The target was the tRNA(Arg) A34 adenosine deaminase TadA from the Terrabacteria group; the sequence used may be one domain of it.

Target sequence: MNDIEIMQLGIKEAEKTMAENMGGPFGAAIVKDGEVIAVSSNHVLANNDPTAHAEVEAIRSACRKLGTYDLSGCEIYATGYPCPMCLSAIIWANIKKVFVCGLPEDAEKIGFRDDFIYRYIQDRMQDKDTLEIVELDRKPAQELYEKYAAMNKIIY

Starting binder, an 89-residue minibinder: GSVAEKVRAWVEEVEREFMEVVRKYGYDENFMGKIDDLRVKLAVLEVKMMGVNLEDPKEKKKVEELVKELKEIKKELDELIKEIRKAEQ

This is the structural model for those sequences.
């Protein structure tokens, strides 16, 4: 399958699930070494899960299929431009290449926008009307992290 | 109707059956792996169908291959539904 055909996997999946009111019109596919590993779509409505974006669902599915949290060597095809949450998830998965079809302005025209999230991050998380971050006592967390480090556990 | 109409109708029927499983068990840890596998197979079949003229005699071999894949998907789906029914007993 070429790149256009692989993108169609996500497009067609989104058509099915949006018709069933499972989520918005967004799909994704993950491939490794020419093999399709996962096809997913938005399930925010079906799962009552605001994080169930197509890209996150695809990453979770691919990790289950491959038995690992590390998707090195995989590529992801996203029908829409990934939001900051999905970009972070893709980076955490060690995926180095994203193919996109729709751009942010395309999704914005129908009411799906993420520009305020990008602005919040760009403004160094200072806009309390978007999200207030309250610092508490750091010491218990520091002690927890020191215990983890002493156990010689994996870092990911 | 035509062979093309019958193949499209069968794919739609398999899709409907599969979507019922997805709605109820798509996040069930016992079945989600098999559901994911079927989702990939069905999605790949459907994209392959977009590239095939189902009415064209020159593409008869491709149509036969699609029908074989659909039969295998249907068999796997039926087996999954049986497993779910047993687990619900």
């Amino acid at each position: 399958m070429n790149d256009i055909e692989i993108m169609q996997l996500g497009i067609k999946e989104a058509e099915k699930t949006m018709a069933e009111n499972m989520g918005g019109p967004f799909g994704a596919a993950i491939v490794k070494d020419g093999e399709v590993i996962a096809v997913s779509s938005n399930h925010v409505l079906a799962n009552n899960d605001p994080t169930a974006h197509a890209e996150v669902e695809a990453i979770r599915s691919a990790c289950r299929k491959l038995g690992t949290y590390d998707l090195s060597g995989c590529e992801i095809y996203a029908t829409g431009y990934p939001c900051p949450m999905c970009l972070s998830a893709i980076i955490w998965a060690n995926i180095k290449k994203v193919f996109v079809c729709g751009l942010p302005e395309d999704a914005e025209k129908i009411g799906f926008r993420d520009d305020f999230i990008y602005r919040y991050i760009q403004d160094r998380m200072q806009d309390k009307d978007t999200l207030e971050i309250v610092e508490l006592d750091r010491k218990p967390a520091q002690e927890l992290y020191e215990k983890y480090a002493a156990m010689n556990k994996i870092i990911y | 109707g035509s062979v093309a109409e019958k193949v499209r109708a069968w794919v739609e029927e398999v899709e409907r059956e599969f979507m019922e499983v997805v709605r109820k068990y798509g996040y069930d840890e016992n079945f989600m792996g098999k559901i994911d596998d079927l989702r990939v197979k069905l999605a790949v079949l459907e994209v392959k169908m977009m590239g095939v003229n189902l009415e064209d005699p020159k593409e008869k071999k491709k149509v036969e291959e699609l029908v074989k894949e659909l039969k295998e998907i249907k068999k796997e789906l039926d087996e999954l539904i049986k497993e779910i029914r047993k687990a619900e007993q």

Every structure and every effect on binding reported below was computed, and none was measured.

The first step combined two substitutions in helix 2 of the binder, D36G and R39A. In the starting design, Asp36 hydrogen-bonded to target Ser61 and formed a salt bridge with target Arg64, while Arg39 lay against target Glu13 and paired with its charge. The predicted affinity class for the double variant was compromised, by a large margin, so the starting design remained the running best. Neither new residue was placed with confidence in the model. Glycine and alanine carry no charge, so both salt bridges were necessarily given up, which probably contributed; the step could not apportion the loss between the two positions.

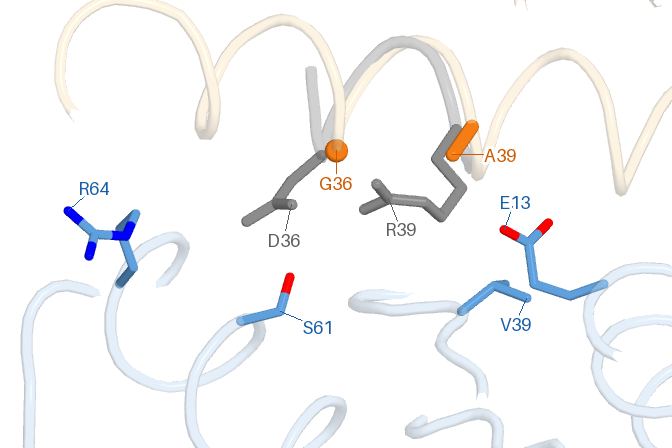
Close-up of D36G and R39A, old side chains gray and new ones orange, with target residues Glu13, Val39, Ser61 and Arg64 in blue. These views use one predicted model apiece and draw its polar contacts as dashes; only those that persist from model to model count as bonds in the text.

The next step made a single substitution, D37P, also in helix 2. Asp37 had formed a salt bridge with target Lys65. With D37P present, the binder's hold on the target was predicted to loosen greatly, and the substitution was not kept. Pro37 made no lasting contact with the target, and binder Met50, further along the same helix, lost its contact with target Gln8. Proline removes the negative charge and is also poorly tolerated within helices, so both effects may have played a part.

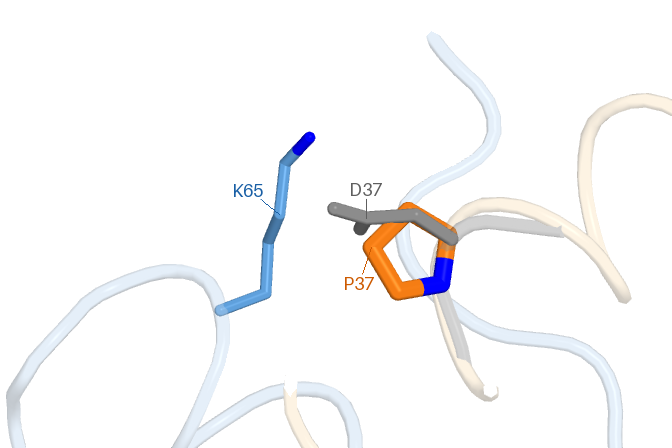
Close-up of D37P, with target residue Lys65.

The third step paired R39N with M50R. In the running best, Arg39 contacted target Glu13 and formed a salt bridge with it, and Met50 rested on target Gln8 and Lys12. The variant assessed here was R39N with M50R, and its predicted binding was much weaker than that of the running best, which therefore stood. Asn39 hydrogen-bonded to Glu13 and to the backbone of target Val39, so that position kept polar contacts. Arg50 still touched Lys12 but brought a second positive charge close to it. That repulsion is a plausible contributor, although the two substitutions were not separated.

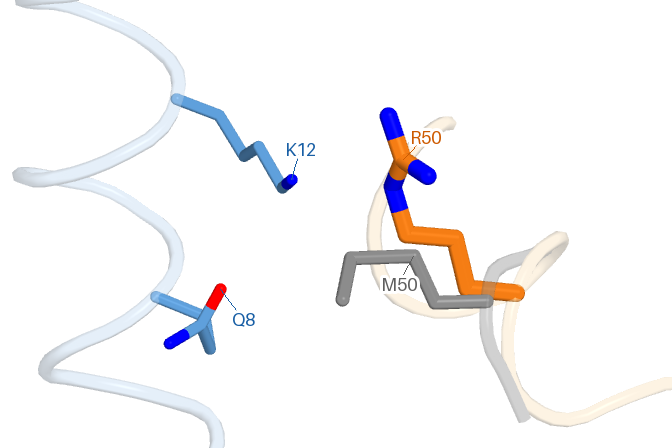
Close-up of M50R, with target residues Gln8 and Lys12.

The fourth step moved to helix 1 with E15I. Glu15 had lain against target Lys16 and formed a salt bridge with it. The E15I variant was judged likely to bind the target more avidly than the running best, a plain gain, and it became the new running best. Ile15 kept its contact with Lys16 without the charge pairing. Binder Met19 now also touched Lys16, and binder Glu46 reached target Lys12. A nonpolar side chain can rest against the carbon chain of a lysine, and Glu46 still supplied a negative charge to Lys16, which may be why the lost salt bridge was affordable.

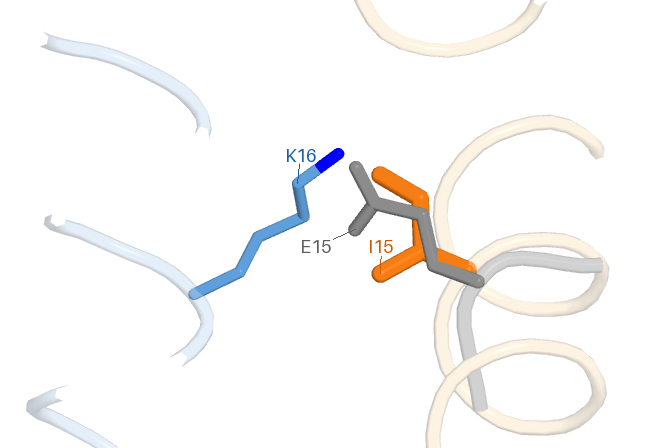
Close-up of E15I, with target residue Lys16.

A43K was then introduced into this design. Ala43, in helix 2, had sat against target Val39. The predicted affinity class for A43K was compromised, again by a large margin, and alanine was retained. Lys43 touched target Lys12 and Glu13 and formed a salt bridge with Glu13, but the contact with Val39 was gone. Glu46 also lost its contact with Lys12 and its salt bridge with Lys16. The new charge pair evidently did not compensate in the prediction; a long, charged side chain was probably a poor replacement for a small nonpolar one beside a valine.

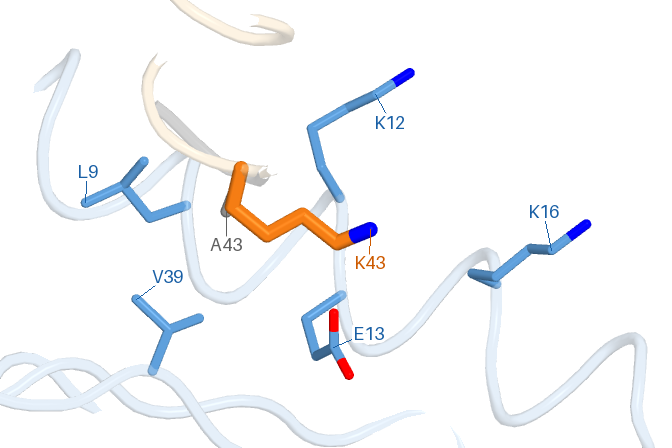
Close-up of A43K, with target residues Leu9, Lys12, Glu13, Lys16 and Val39.

The following step tested E46A, in helix 2. In the running best, Glu46 contacted target Lys12 and Lys16 and formed a salt bridge with Lys16. With E46A present, the binder's hold on the target was predicted to loosen greatly, and glutamate stayed in place. Ala46 made no stable contact with the target. The likely reason is the loss of a negative charge facing two lysines, one of which had already given up its pairing with residue 15.

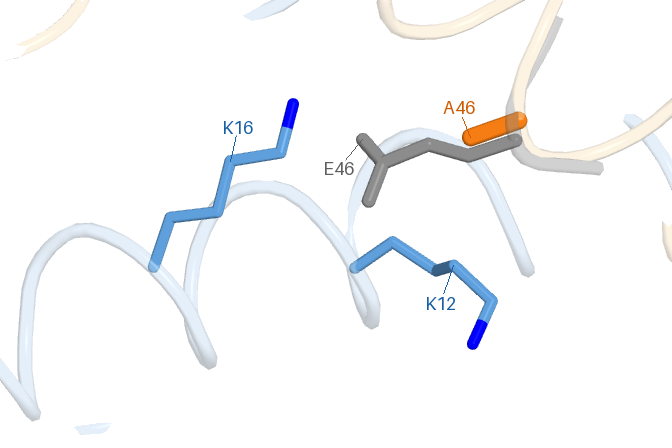
Close-up of E46A, with target residues Lys12 and Lys16.

Position 36 was revisited with D36Q alone. Asp36 still held its hydrogen bond to target Ser61 and its salt bridge with target Arg64. The variant assessed was D36Q, and its predicted binding was much weaker than that of the running best, which was left unchanged. Gln36 made only slight contact with target Val39 and Ser61, and none was listed with Arg64. Glutamine is polar but uncharged, so the lost pairing with Arg64 is the probable cause.

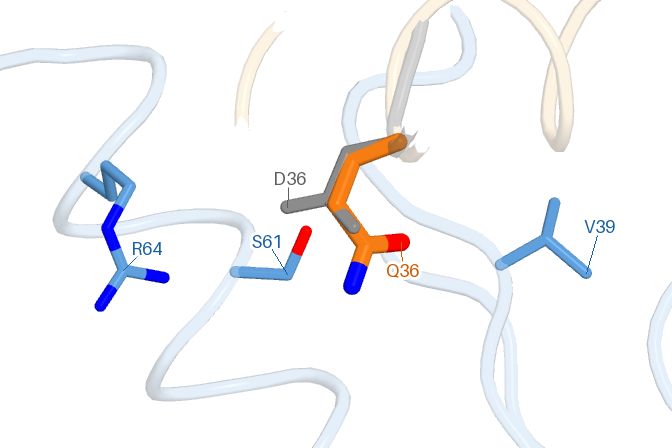
Close-up of D36Q, with target residues Val39, Ser61 and Arg64.

Two aromatic residues were then introduced together in helix 2, D37F and M50F. Asp37 had formed its salt bridge with target Lys65, and Met50 had rested on target Gln8 and Lys12. The double variant was judged likely to bind the target far less avidly than the running best, and neither substitution was carried forward. Phe37 only grazed Lys65 and Phe50 only grazed Lys12, while Glu46 lost its contact with Lys12. The removal of the charge opposite Lys65 probably mattered, but the share due to each phenylalanine is unknown.

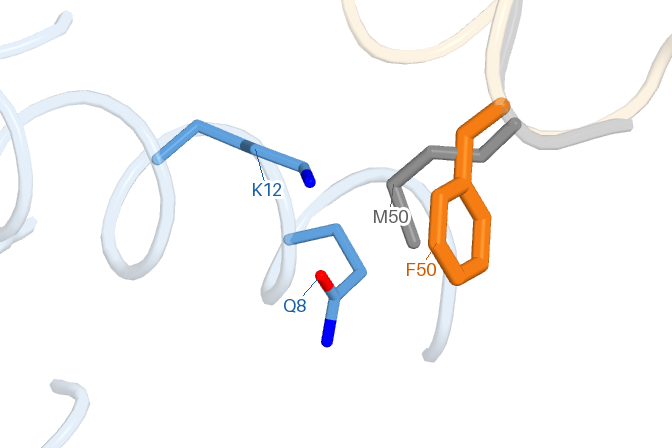
Close-up of M50F, with target residues Gln8 and Lys12.

The ninth step joined Y27K, in the loop between the helices, to R39K in helix 2. Tyr27 had touched target His43, Asn47 and Glu57 and hydrogen-bonded to the last two; Arg39 had contacted target Glu13 and formed a salt bridge with it. The predicted affinity class for the pair was improved, a plain gain, and both substitutions entered the running best. Lys27 kept only its contact with Asn47, and Lys39 touched Glu13 without a listed salt bridge. Elsewhere, Met19 gained contact with target Glu20 and Ala43 with target Leu9. The contacts at the two changed positions do not explain the gain, and it cannot be assigned to either one.

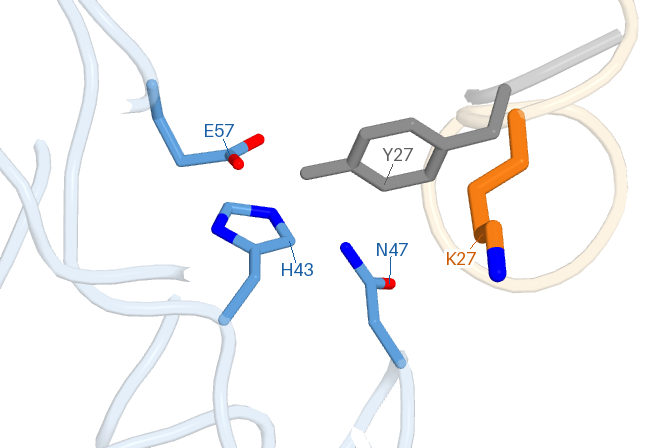
Close-up of Y27K, with target residues His43, Asn47 and Glu57.

R23Y and V47I were next made together on that design. Arg23, in helix 1, had formed a salt bridge with target Glu20 and a hydrogen bond to its backbone; Val47, in helix 2, had sat among target Met1, Glu5, Gln8 and Leu9. With both present, the binder's hold on the target was predicted to loosen greatly, and the design reverted to arginine and valine. Tyr23 touched target Met22 instead of Glu20, whereas Ile47 kept all four of valine's contacts. Met19, Val40 and Ala43 each lost a contact, with Glu20, Val39 and Leu9 respectively. Loss of the positive charge facing Glu20 is a reasonable suspect, but the pair was not separated.

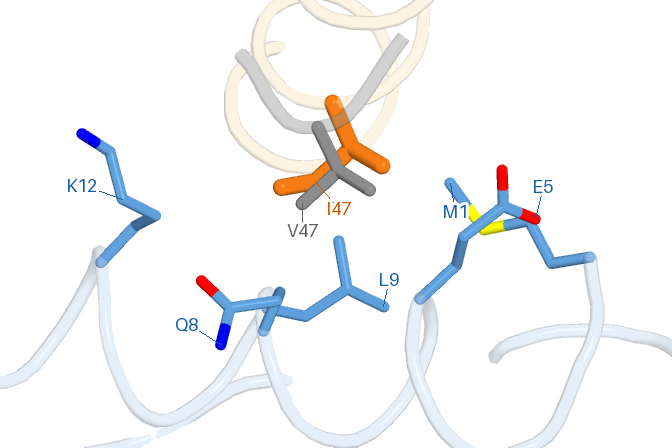
Close-up of V47I, with target residues Met1, Glu5, Gln8, Leu9 and Lys12.

Another pair in helix 2 followed, D37Q and A43E. Asp37 had its salt bridge with target Lys65, and Ala43 now lay against both target Leu9 and Val39. The variant assessed carried both substitutions, and its predicted binding was much weaker than that of the running best, which was retained. Neither new side chain was positioned with confidence, so the contacts offer little explanation. Glutamine does lack the charge that paired with Lys65, and glutamate places a charge where a small nonpolar residue had been.

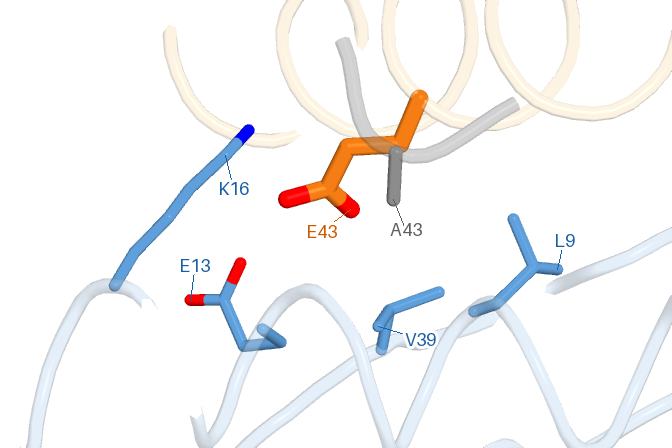
Close-up of A43E, with target residues Leu9, Glu13, Lys16 and Val39.

The next step combined M19T in helix 1 with D37S in helix 2. Met19 had contacted target Lys16, Thr17 and Glu20, and Asp37 had paired with target Lys65. The double variant was judged likely to bind the target far less avidly than the running best, so both original residues were restored. Thr19 reached only Glu20, and Ser37 made no stable contact. Binder Arg23 gained contact with Met22, but Val22, Ala43 and Glu46 lost theirs with Met22, Leu9 and Lys12. A shorter side chain at 19 and a missing charge at 37 could each have contributed.

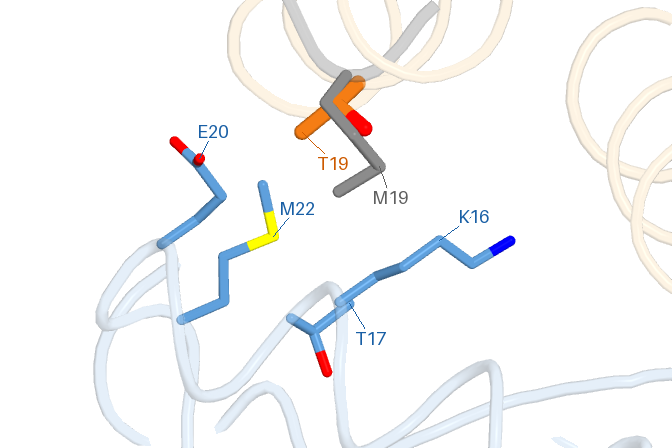
Close-up of M19T, with target residues Lys16, Thr17, Glu20 and Met22.

K39I was then tried alone. Lys39, introduced earlier in helix 2, had lain against target Glu13. The predicted affinity class for K39I was compromised, plainly but less severely than in the other unsuccessful steps, and lysine was kept. Ile39 still touched Glu13 and added target Val39, while Glu46 gained contact with Lys16. The contact list therefore does not account for the decline; the absence of a positive charge near Glu13 may.

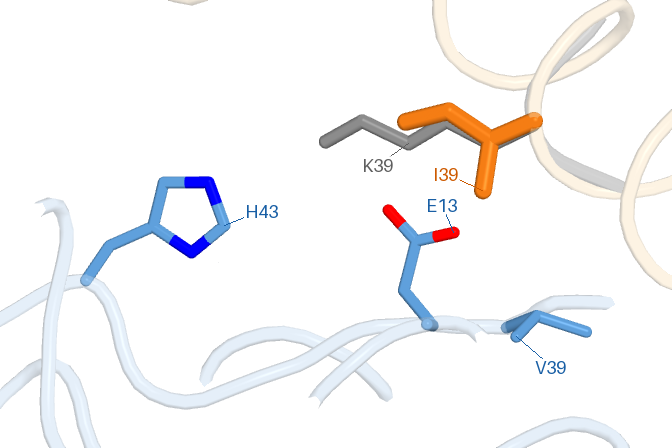
Close-up of K39I, with target residues Glu13, Val39 and His43.

M19Q then tested position 19 in isolation. Met19 had been in contact with target Lys16, Thr17 and Glu20. With M19Q present, the binder's hold on the target was predicted to loosen greatly, and methionine was retained. Gln19 kept Lys16 and Glu20 and gained a hydrogen bond to Glu20, but lost Thr17. The contacts of Val22 with Met22, Ala43 with Leu9 and Glu46 with Lys12 disappeared again, as they had with M19T. A polar side chain probably could not replace the nonpolar bulk of methionine.

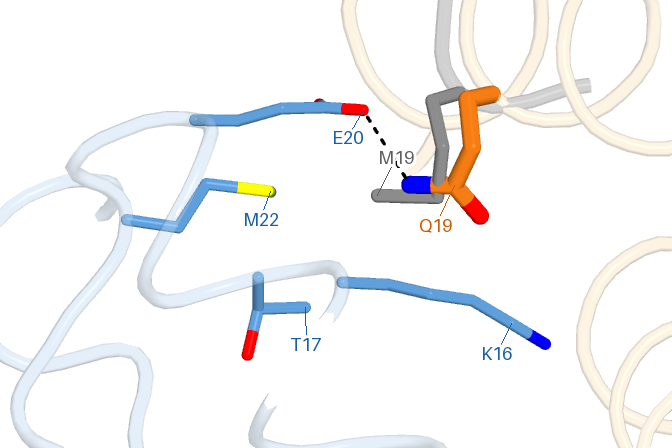
Close-up of M19Q, with target residues Lys16, Thr17, Glu20 and Met22.

V47K was applied next, in helix 2. Val47 had contacted target Met1, Glu5, Gln8 and Leu9. The variant assessed was V47K, and its predicted binding was much weaker than that of the running best, so valine remained. Lys47 formed a salt bridge with Glu5 and kept Met1 and Leu9, but lost Gln8. Arg23 gained Met22, while Lys39, Val40 and Ala43 lost contact with Glu13, Val39 and Leu9. A charged residue in a largely nonpolar setting was the likely problem, and the new salt bridge did not offset it.

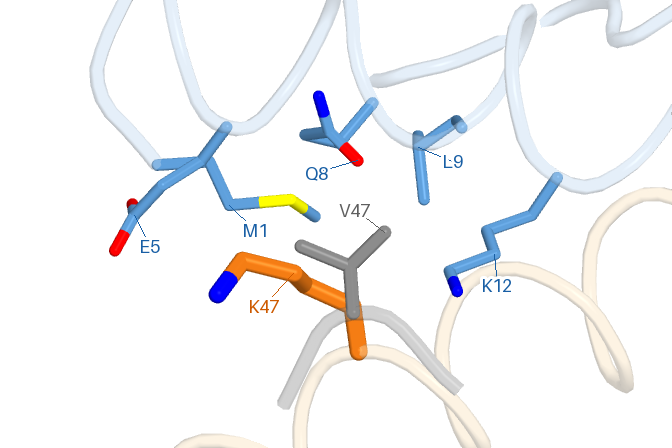
Close-up of V47K, with target residues Met1, Glu5, Gln8, Leu9 and Lys12.

The overall best design was therefore the one carrying E15I, Y27K and R39K, predicted to bind far better than the starting design.

Final binder: GSVAEKVRAWVEEVIREFMEVVRKYGKDENFMGKIDDLKVKLAVLEVKMMGVNLEDPKEKKKVEELVKELKEIKKELDELIKEIRKAEQ

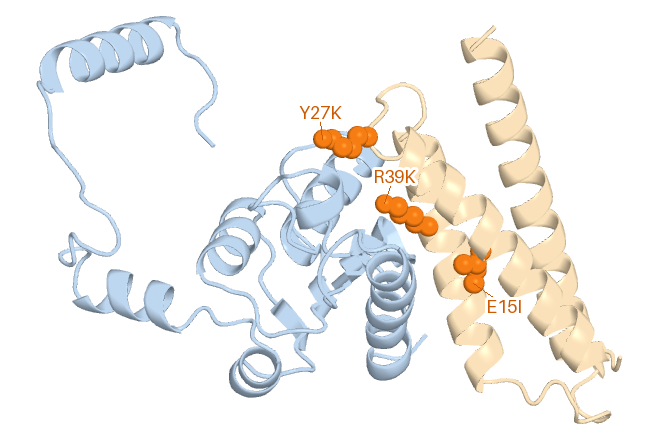
The whole final complex, target pale blue and binder pale orange, with the side chains that differ from the start as orange spheres.

Taken together, the predictions favored a binder that sets negative charges against the target's basic residues: Asp36 for Arg64 and Ser61, Asp37 for Lys65, and Glu46 for Lys16 and Lys12. Single substitutions that removed these charges were all predicted to be costly, although D37P may also have disturbed the helix. Between these polar contacts, the predictions favored nonpolar residues of fitting size: methionine at 19, small alanine at 43 beside Leu9 and Val39, and valine at 47 near Met1 and Leu9. Polar or charged replacements there are best avoided, even when they gain a hydrogen bond or salt bridge. Isoleucine suited position 15 better than glutamate. At 39, lysine was favored over isoleucine, but its advantage over arginine was seen only alongside Y27K. Arg23 facing Glu20 and Met50 over Gln8 and Lys12 appear worth keeping, with less certainty, because each was changed only in combination. Met32, Val40 and Val44 also touched the target but were never varied, so their importance remains open.